# Substitutions in a nanobody against a cupin type-2 domain-containing protein

Target, a cupin type-2 domain-containing protein from Actinomycetes: MMSTRVVSTAGEGEELTAPDATITVRISGKHTGGAFELFEVDAPRGEAAPPHRTPWPKAYYVVHGRMAVLLDGELHDLSPGSAIVIPPNAPHTFTVHTPSVQFLAFAVGDVMSAFFRDLSSHGLEALGRHGVTQ

Starting nanobody, numbered sequentially along the chain: EVQLVESGGGQVETGGSLRLSCQASGSLSDIWAMAWFRQRPGKEREFVATIFLKGGKTTYGSSVKGRFTISRDNAKSTVYLQMNSLKPEDTAVYYCYALSWTGKSWGQGTQVTVSS

Predicted complex (target, then binder):
């Protein structure tokens, strides 16, 4: 079933609250035929979730602020305009150096939004259900 | 390494209440999330409740939602599970769990028995 929405303007999209970030669904998998999702992530200074693995690949693109991504044990400093790929099942997390960071998260498939909804509703039970491991 | 000590288990009649406590080594601000799991007789360990310690958000398993409340006392480095309207099906060993940047930790478990 095709939606009429092909444009997402600033302030639109489902907001999902993670413990350390606000995650806005800017492009839903239901509008891409399940091929990908795009998220806007706003996170405050400090460490995000502990290092973890996700079975879906994703990428980050930094819009504002500065952050570091720990990926496969290596630390990568990212400034605005930087992008990084998170391969499936690679251990990763991030830290925020500035008072806040805004980055885009691109996720292959249509499962990342489902994971964050489940995490918001069911807490740590969601990790096993979506194959998210340490 | 975070160490966890549970207390507060025991026997109670159907409809009764118990409060479990889980004291963590060090500050709760160093822990990302704490949770309670339980293992009912003959069953695998199952999720009960989570508290995300950055921000204080809580979540609950469907079988306990509305009856159990997870909370914290930062000064005592302690997370609680208030269990109300207890049922025989709630009989289990209850385990405290913590997830931090240094890894995950489990408590030793505390027995809760709900009699008819």
């Amino acid at each position: 079933m095709m939606s009429t929405r092909v444009v997402s303007t600033a302030g639109e999209g489902e907001e999902l609250t993670a413990p350390d970030a606000t995650i806005t669904v800017r492009i839903s998998g239901k509008h891409t035929g399940g091929a990908f999702e795009l998220f806007e992530v706003d996170a405050p200074r400090g460490e995000a979730a502990p290092p973890h693995r996700t079975p879906w690949p994703k990428a980050y693109y930094v819009v504002h602020g500065r952050m570091a991504v720990l990926l496969d044990g290596e630390l990568h400093d990212l400034s605005p305009g930087s992008a990084i790929v998170i391969p499936p099942n690679a251990p990763h997390t991030f830290t925020v150096h500035t008072p806040s960071v805004q980055f885009l998260a691109f996720a292959v498939g249509d499962v990342m939004s489902a994971f964050f909804r489940d995490l918001s509703s069911h807490g740590l039970e969601a990790l096993g259900r979506h194959g998210v491991t340490q | 390494e975070v160490q966890l000590v549970e207390s507060g288990g025991g026997q109670v009649e159907t409809g009764g209440s118990l409060r479990l406590s889980c004291q963590a080594s060090g500050s709760l601000s160093d822990i990302w999330a704490m949770a309670w799991f339980r293992q009912r007789p003959g069953k695998e360990r199952e999720f009960v409740a989570t508290i995300f310690l950055k921000g204080g958000k809580t979540t609950y398993g469907s079988s306990v939602k509305g009856r159990f409340t997870i909370s914290r006392d930062n000064a005592k480095s302690t997370v609680y599970l208030q269990m109300n309207s207890l049922k025989p099906e709630d009989t289990a060993v209850y385990y405290c769990y913590a997830l931090s940047w240094t890894g995950k930790s489990w408590g030793q478990g505390t027995q809760v028995t709900v009699s008819s």

Nothing here is measured in an assay; all structures and effects on binding are computed predictions.

## Step 1: L99G

Q: Binder L99, in CDR3, rests against target P50 and Q134. If L99G is the only difference from the starting design, our first incumbent, does predicted binding stay the same?

A: No, it decreases, so L99 stays. The variant cannot be placed reliably. Glycine may loosen the loop, and it leaves no side chain to reach Q134.

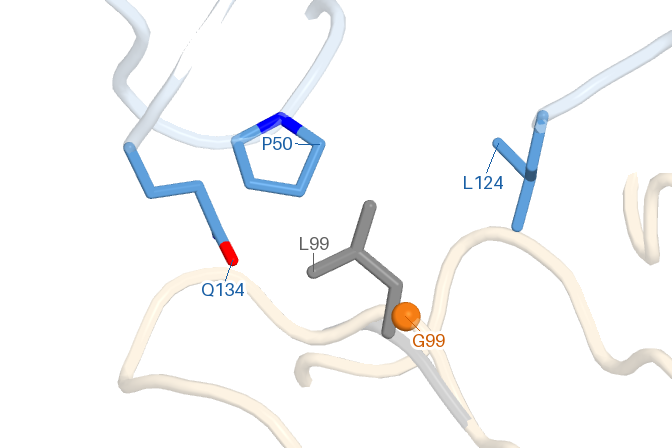
L99G overlaid on the earlier pose, with the old side chain gray, the new residue orange and target P50, L124 and Q134 blue. These views use one predicted model apiece and draw its polar contacts as dashes; the discussion ignores those that don't recur across predictions.

## Step 2: K57F+Y97F

Q: Binder K57 (CDR2) hydrogen-bonds to target S120, and binder Y97 (CDR3) touches target L124. Would I regret ordering K57F+Y97F?

A: Probably; predicted binding worsens, and both are dropped. The pose is uncertain. Each substitution removes a polar group, and either loss could be responsible.

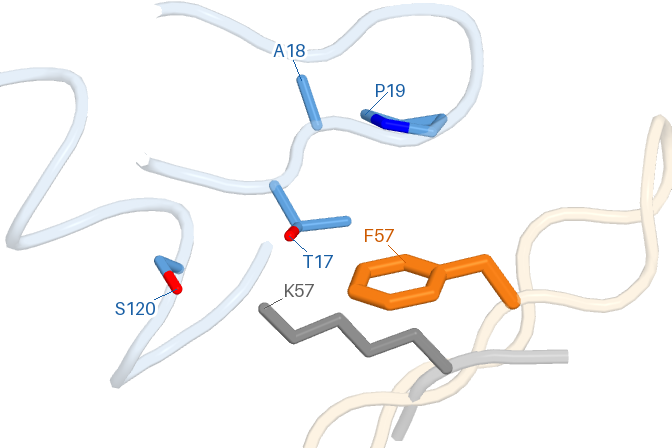
K57F with target T17, A18, P19 and S120.

## Step 3: L53F+K54I

Q: In CDR2, L53 has no stable target contact, while K54 touches target D20 and hydrogen-bonds to the E47 backbone. Would you expect L53F+K54I to destabilise the complex?

A: Yes, it is likely destabilised, and the incumbent stands. No dependable pose emerges. Losing a positive charge beside acidic residues may hurt, though L53F could contribute.

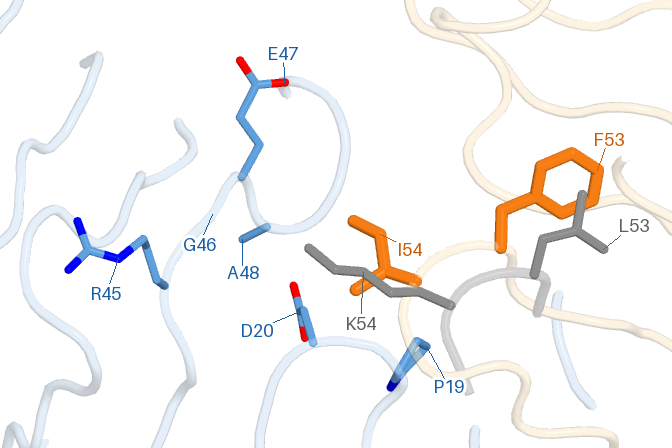
L53F+K54I with target P19, D20 and E47.

## Step 4: T50D

Q: Binder T50 (CDR2) touches the target's helical L124 and hydrogen-bonds to its backbone. Is T50D predicted to bind more strongly or weakly than the incumbent?

A: Far more strongly in the model, making it the incumbent. D50 keeps the same contacts, while binder T59 loses target S121 and binder L99 loses target P50. These contacts do not explain the gain; perhaps a carboxylate accepts the backbone hydrogen bond better than a hydroxyl.

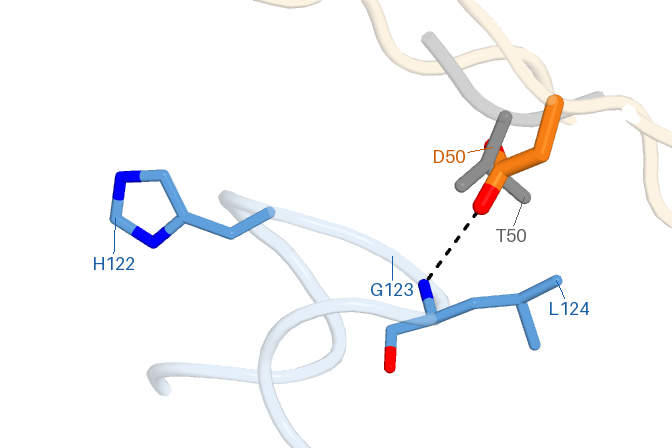
T50D with target H122, G123 and L124.

## Step 5: F52W

Q: Binder F52 (CDR2) lies against target P19, G123 and L124. With F52W as the only difference, does predicted binding remain the same?

A: No, it falls, and F52 stays. W52 touches P19, L119 and L124 but gives up G123. Binder W32 gains target D20 and A48, while binder A33 and K57 lose packing. The larger ring may shift the whole fit.

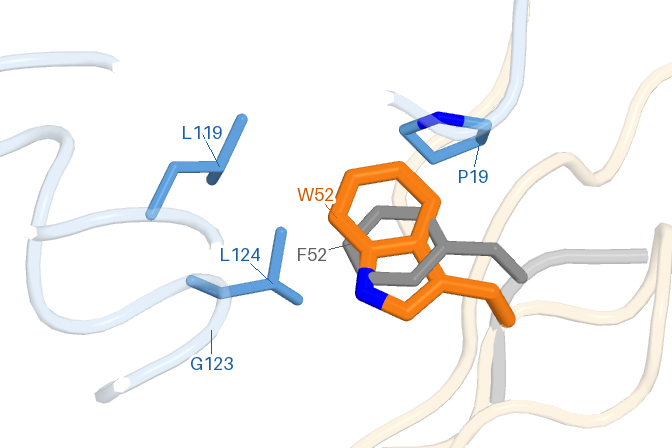
F52W with target P19, L119, G123 and L124.

## Step 6: K54D

Q: Binder K54 hydrogen-bonds to the backbone of target E47. Is K54D something I'd regret ordering?

A: Probably; predicted binding gets far worse, so K54 remains. The model finds no convincing pose. Aspartate is plausibly repelled by target D20 and E47.

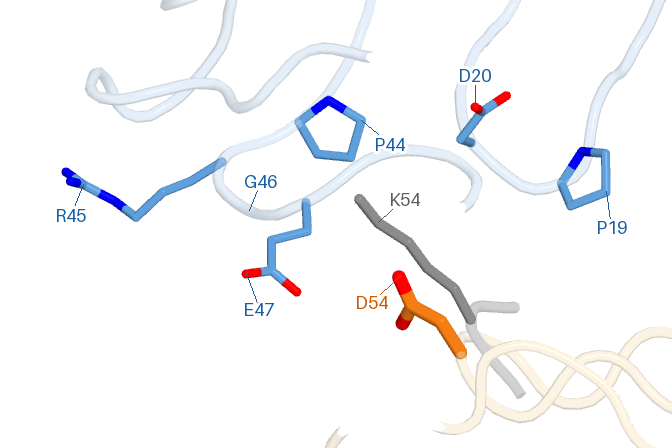
K54D with target D20, R45 and E47.

## Step 7: F52I

Q: Binder F52 bridges the target's P19 loop and G123–L124. Would you expect F52I to destabilise the complex?

A: Yes, severely in the prediction, and it is discarded. I52 reaches only P19, and binder A33, K57 and W101 also lose contacts. A shorter, branched side chain apparently cannot span the gap.

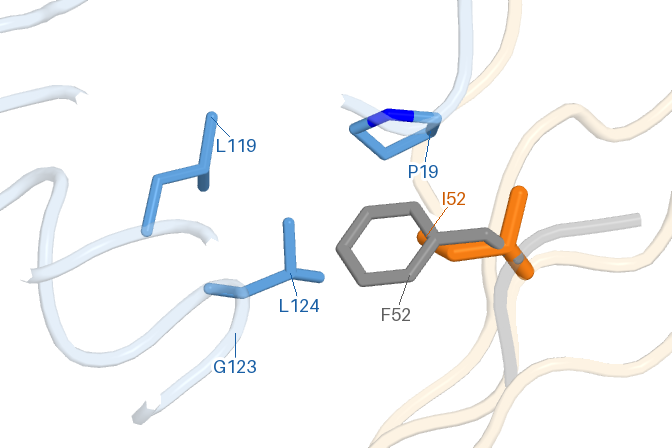
F52I with target P19, L119, G123 and L124.

## Step 8: D50I+F52V

Q: Binder D50 hydrogen-bonds to target L124, which binder F52 also touches. Is D50I+F52V a stronger or weaker predicted binder than the incumbent?

A: Far weaker by prediction, so neither is kept. Its placement is unresolved. Isoleucine's side chain cannot hydrogen-bond and valine lacks the ring's reach, so both may contribute.

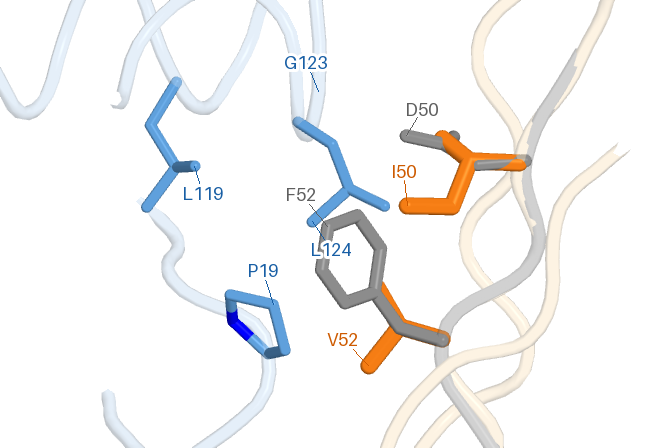
D50I+F52V overlaid on the earlier pose, with target P19, L119, G123 and L124.

## Step 9: L99S+K104Q

Q: In CDR3, L99 touches target Q134 and K104 grazes it. If L99S+K104Q is the only difference, does predicted binding hold steady?

A: No, it increases, and both join the incumbent. S99 hydrogen-bonds to Q134 and Q104 settles against it, although binder K57 loses packing with target S120. Neutral polar groups seem to suit this glutamine, but neither substitution can be credited alone.

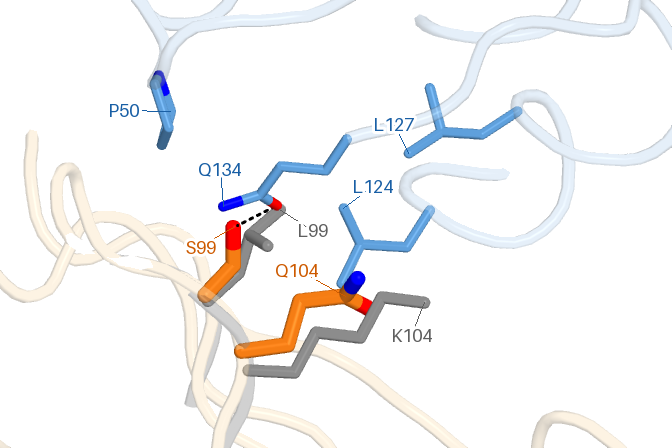
L99S+K104Q with target P50, L124, L127 and Q134.

## Step 10: T59S+S100E

Q: Binder T59 (CDR2) touches target H122 and G123, and binder S100 (CDR3) brushes target P50. Would I regret ordering T59S+S100E?

A: No, predicted binding improves, and both carry forward. S59 keeps H122 and hydrogen-bonds to the G123 backbone. E100 still only brushes P50, and binder W101 loses packing with target A49. The smaller serine may approach the backbone more easily, though E100 could also matter.

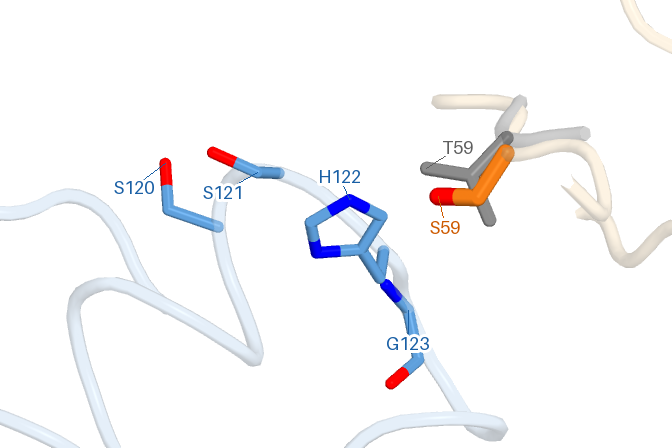
T59S with target S120, S121, H122 and G123.

## Step 11: K57Q+Q104H

Q: Binder K57 hydrogen-bonds to target S120, and binder Q104 leans on target Q134. Would you expect K57Q+Q104H to destabilise the complex?

A: Yes, it is likely destabilised, and the incumbent holds. Q57 loses the S120 bonds and merely skims target P19, while H104 hardly reaches Q134. Either loss could explain the decline.

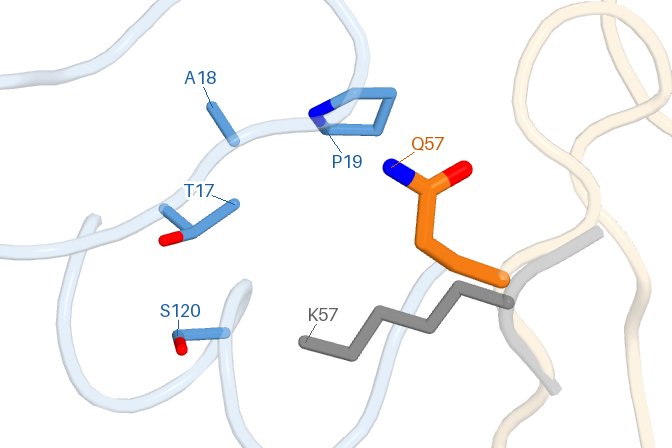
K57Q with target T17, A18, P19 and S120.

## Step 12: D50T

Q: Binder D50 touches target L124 and hydrogen-bonds to its backbone. Is the reversion D50T a stronger or weaker predicted binder?

A: Far weaker in the model, so D50 stays. No trustworthy pose results. This mirrors step 4 and suggests that the carboxylate still matters after the intervening substitutions.

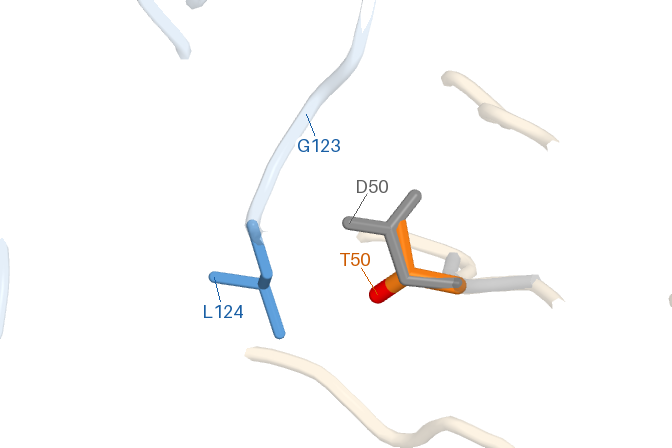
D50T overlaid on the earlier pose, with target G123 and L124.

## Step 13: W32N+W101R

Q: Binder W32 (CDR1) covers target P19, D20 and A48–P50. Binder W101 (CDR3) touches target E47, P50, P51, T93 and T95 and hydrogen-bonds to the A48 and A49 backbone. With only W32N+W101R changed, does predicted binding stay the same?

A: No, it drops sharply, and both tryptophans remain. The variant has no reliable pose. Broad rings probably suit these proline-rich loops better than polar side chains, though the two effects cannot be separated.

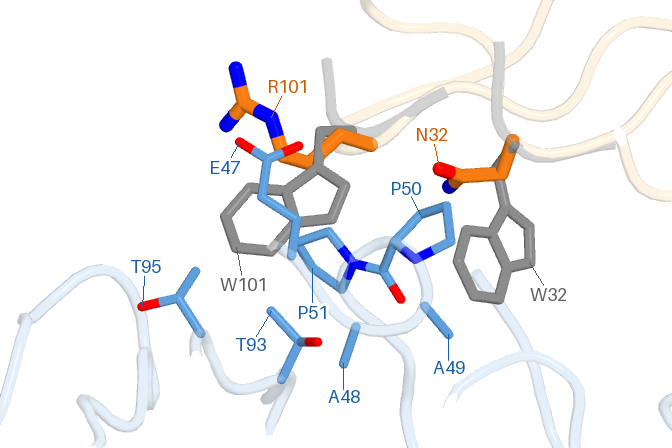
W32N+W101R overlaid on the earlier pose, with target E47–P51, T93 and T95.

## Step 14: Y97S+E100R

Q: Binder Y97 touches target L124 and hydrogen-bonds to Q134, while binder E100 grazes target P50. Is Y97S+E100R an order I'd regret?

A: Probably; predicted binding is far worse, and the pair is dropped. The pose is unclear. Serine is presumably too short to link L124 and Q134, but the charge reversal may also hurt.

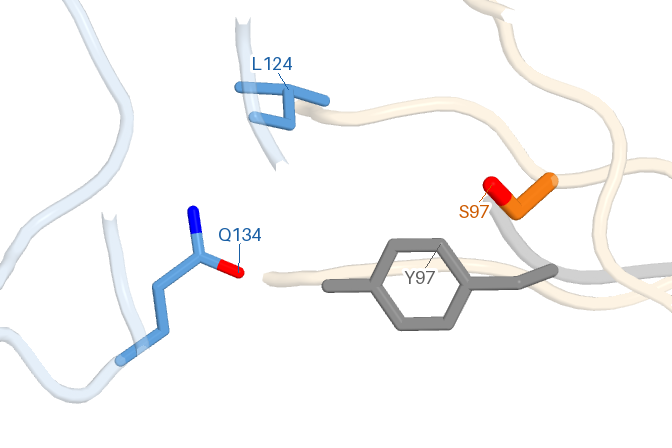
Y97S with target L124 and Q134.

## Step 15: G55V

Q: Binder G55 (CDR2) makes no lasting target contact. Would you expect G55V to destabilise the complex?

A: No, it is likely stabilised, and the variant becomes the incumbent. V55 meets target P19, and binder Q104 gains a hydrogen bond to the backbone of target Q134. Valine plausibly adds nonpolar cover over the proline ring.

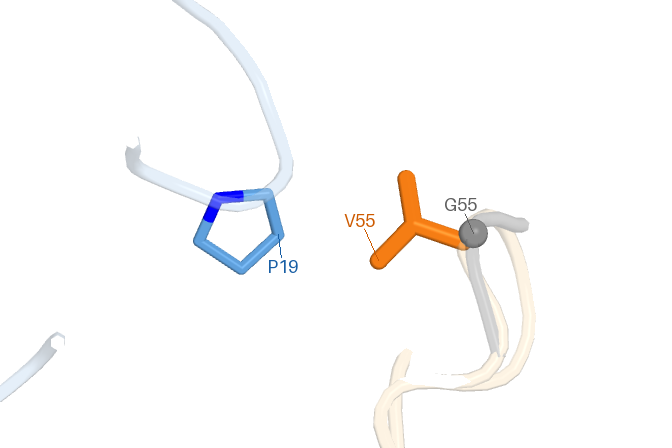
G55V with target P19.

## Step 16: F52W+W101Y

Q: Binder F52 touches target P19, G123 and L124. Binder W101 meets target E47, P50, P51, T93 and F94 and hydrogen-bonds to the A48 backbone. Is F52W+W101Y a stronger or weaker predicted binder?

A: Weaker by prediction, so the incumbent stays. W52 trades L124 for L119, and binder D50 gains target G123. Y101 keeps only E47 and P51. That smaller footprint may hurt, but F52W is already unfavorable alone in step 5.

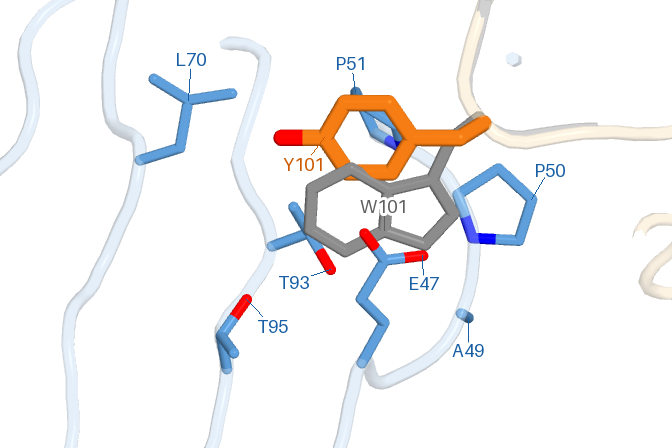
W101Y with target E47, P50, P51, T93 and T95.

## What this target wants from a binder

The best design carries T50D+G55V+T59S+L99S+S100E+K104Q. It is predicted to bind far better than the start, with a confidently modelled interface.

Its sequence: EVQLVESGGGQVETGGSLRLSCQASGSLSDIWAMAWFRQRPGKEREFVADIFLKVGKTSYGSSVKGRFTISRDNAKSTVYLQMNSLKPEDTAVYYCYASEWTGQSWGQGTQVTVSS

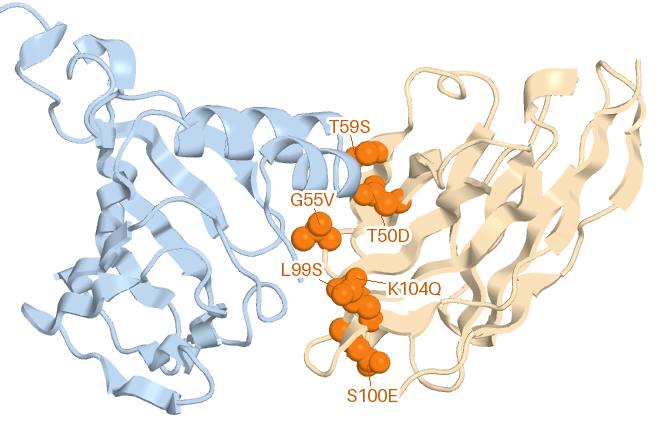
The final complex, with the target pale blue, the binder pale orange and side chains that differ from the start as orange spheres.

In CDR2, the predictions most clearly favor aspartate at binder position 50, against the backbone of target L124, and phenylalanine at 52, between target P19 and L124. They also favor valine at 55 over P19. Paired substitutions give less direct support for lysine at 57 and serine at 59, which hydrogen-bond to the backbone of target S120 and G123.

Also on paired evidence, the predictions favor tryptophans at binder positions 32 and 101 against the target's proline-rich loops. Around target Q134 they favor neutral hydrogen-bonding partners: binder Y97, S99 and Q104.

They argue against threonine at binder position 50, a smaller or larger side chain at 52, glycine at 99, and a negative charge at 54, near target D20 and E47.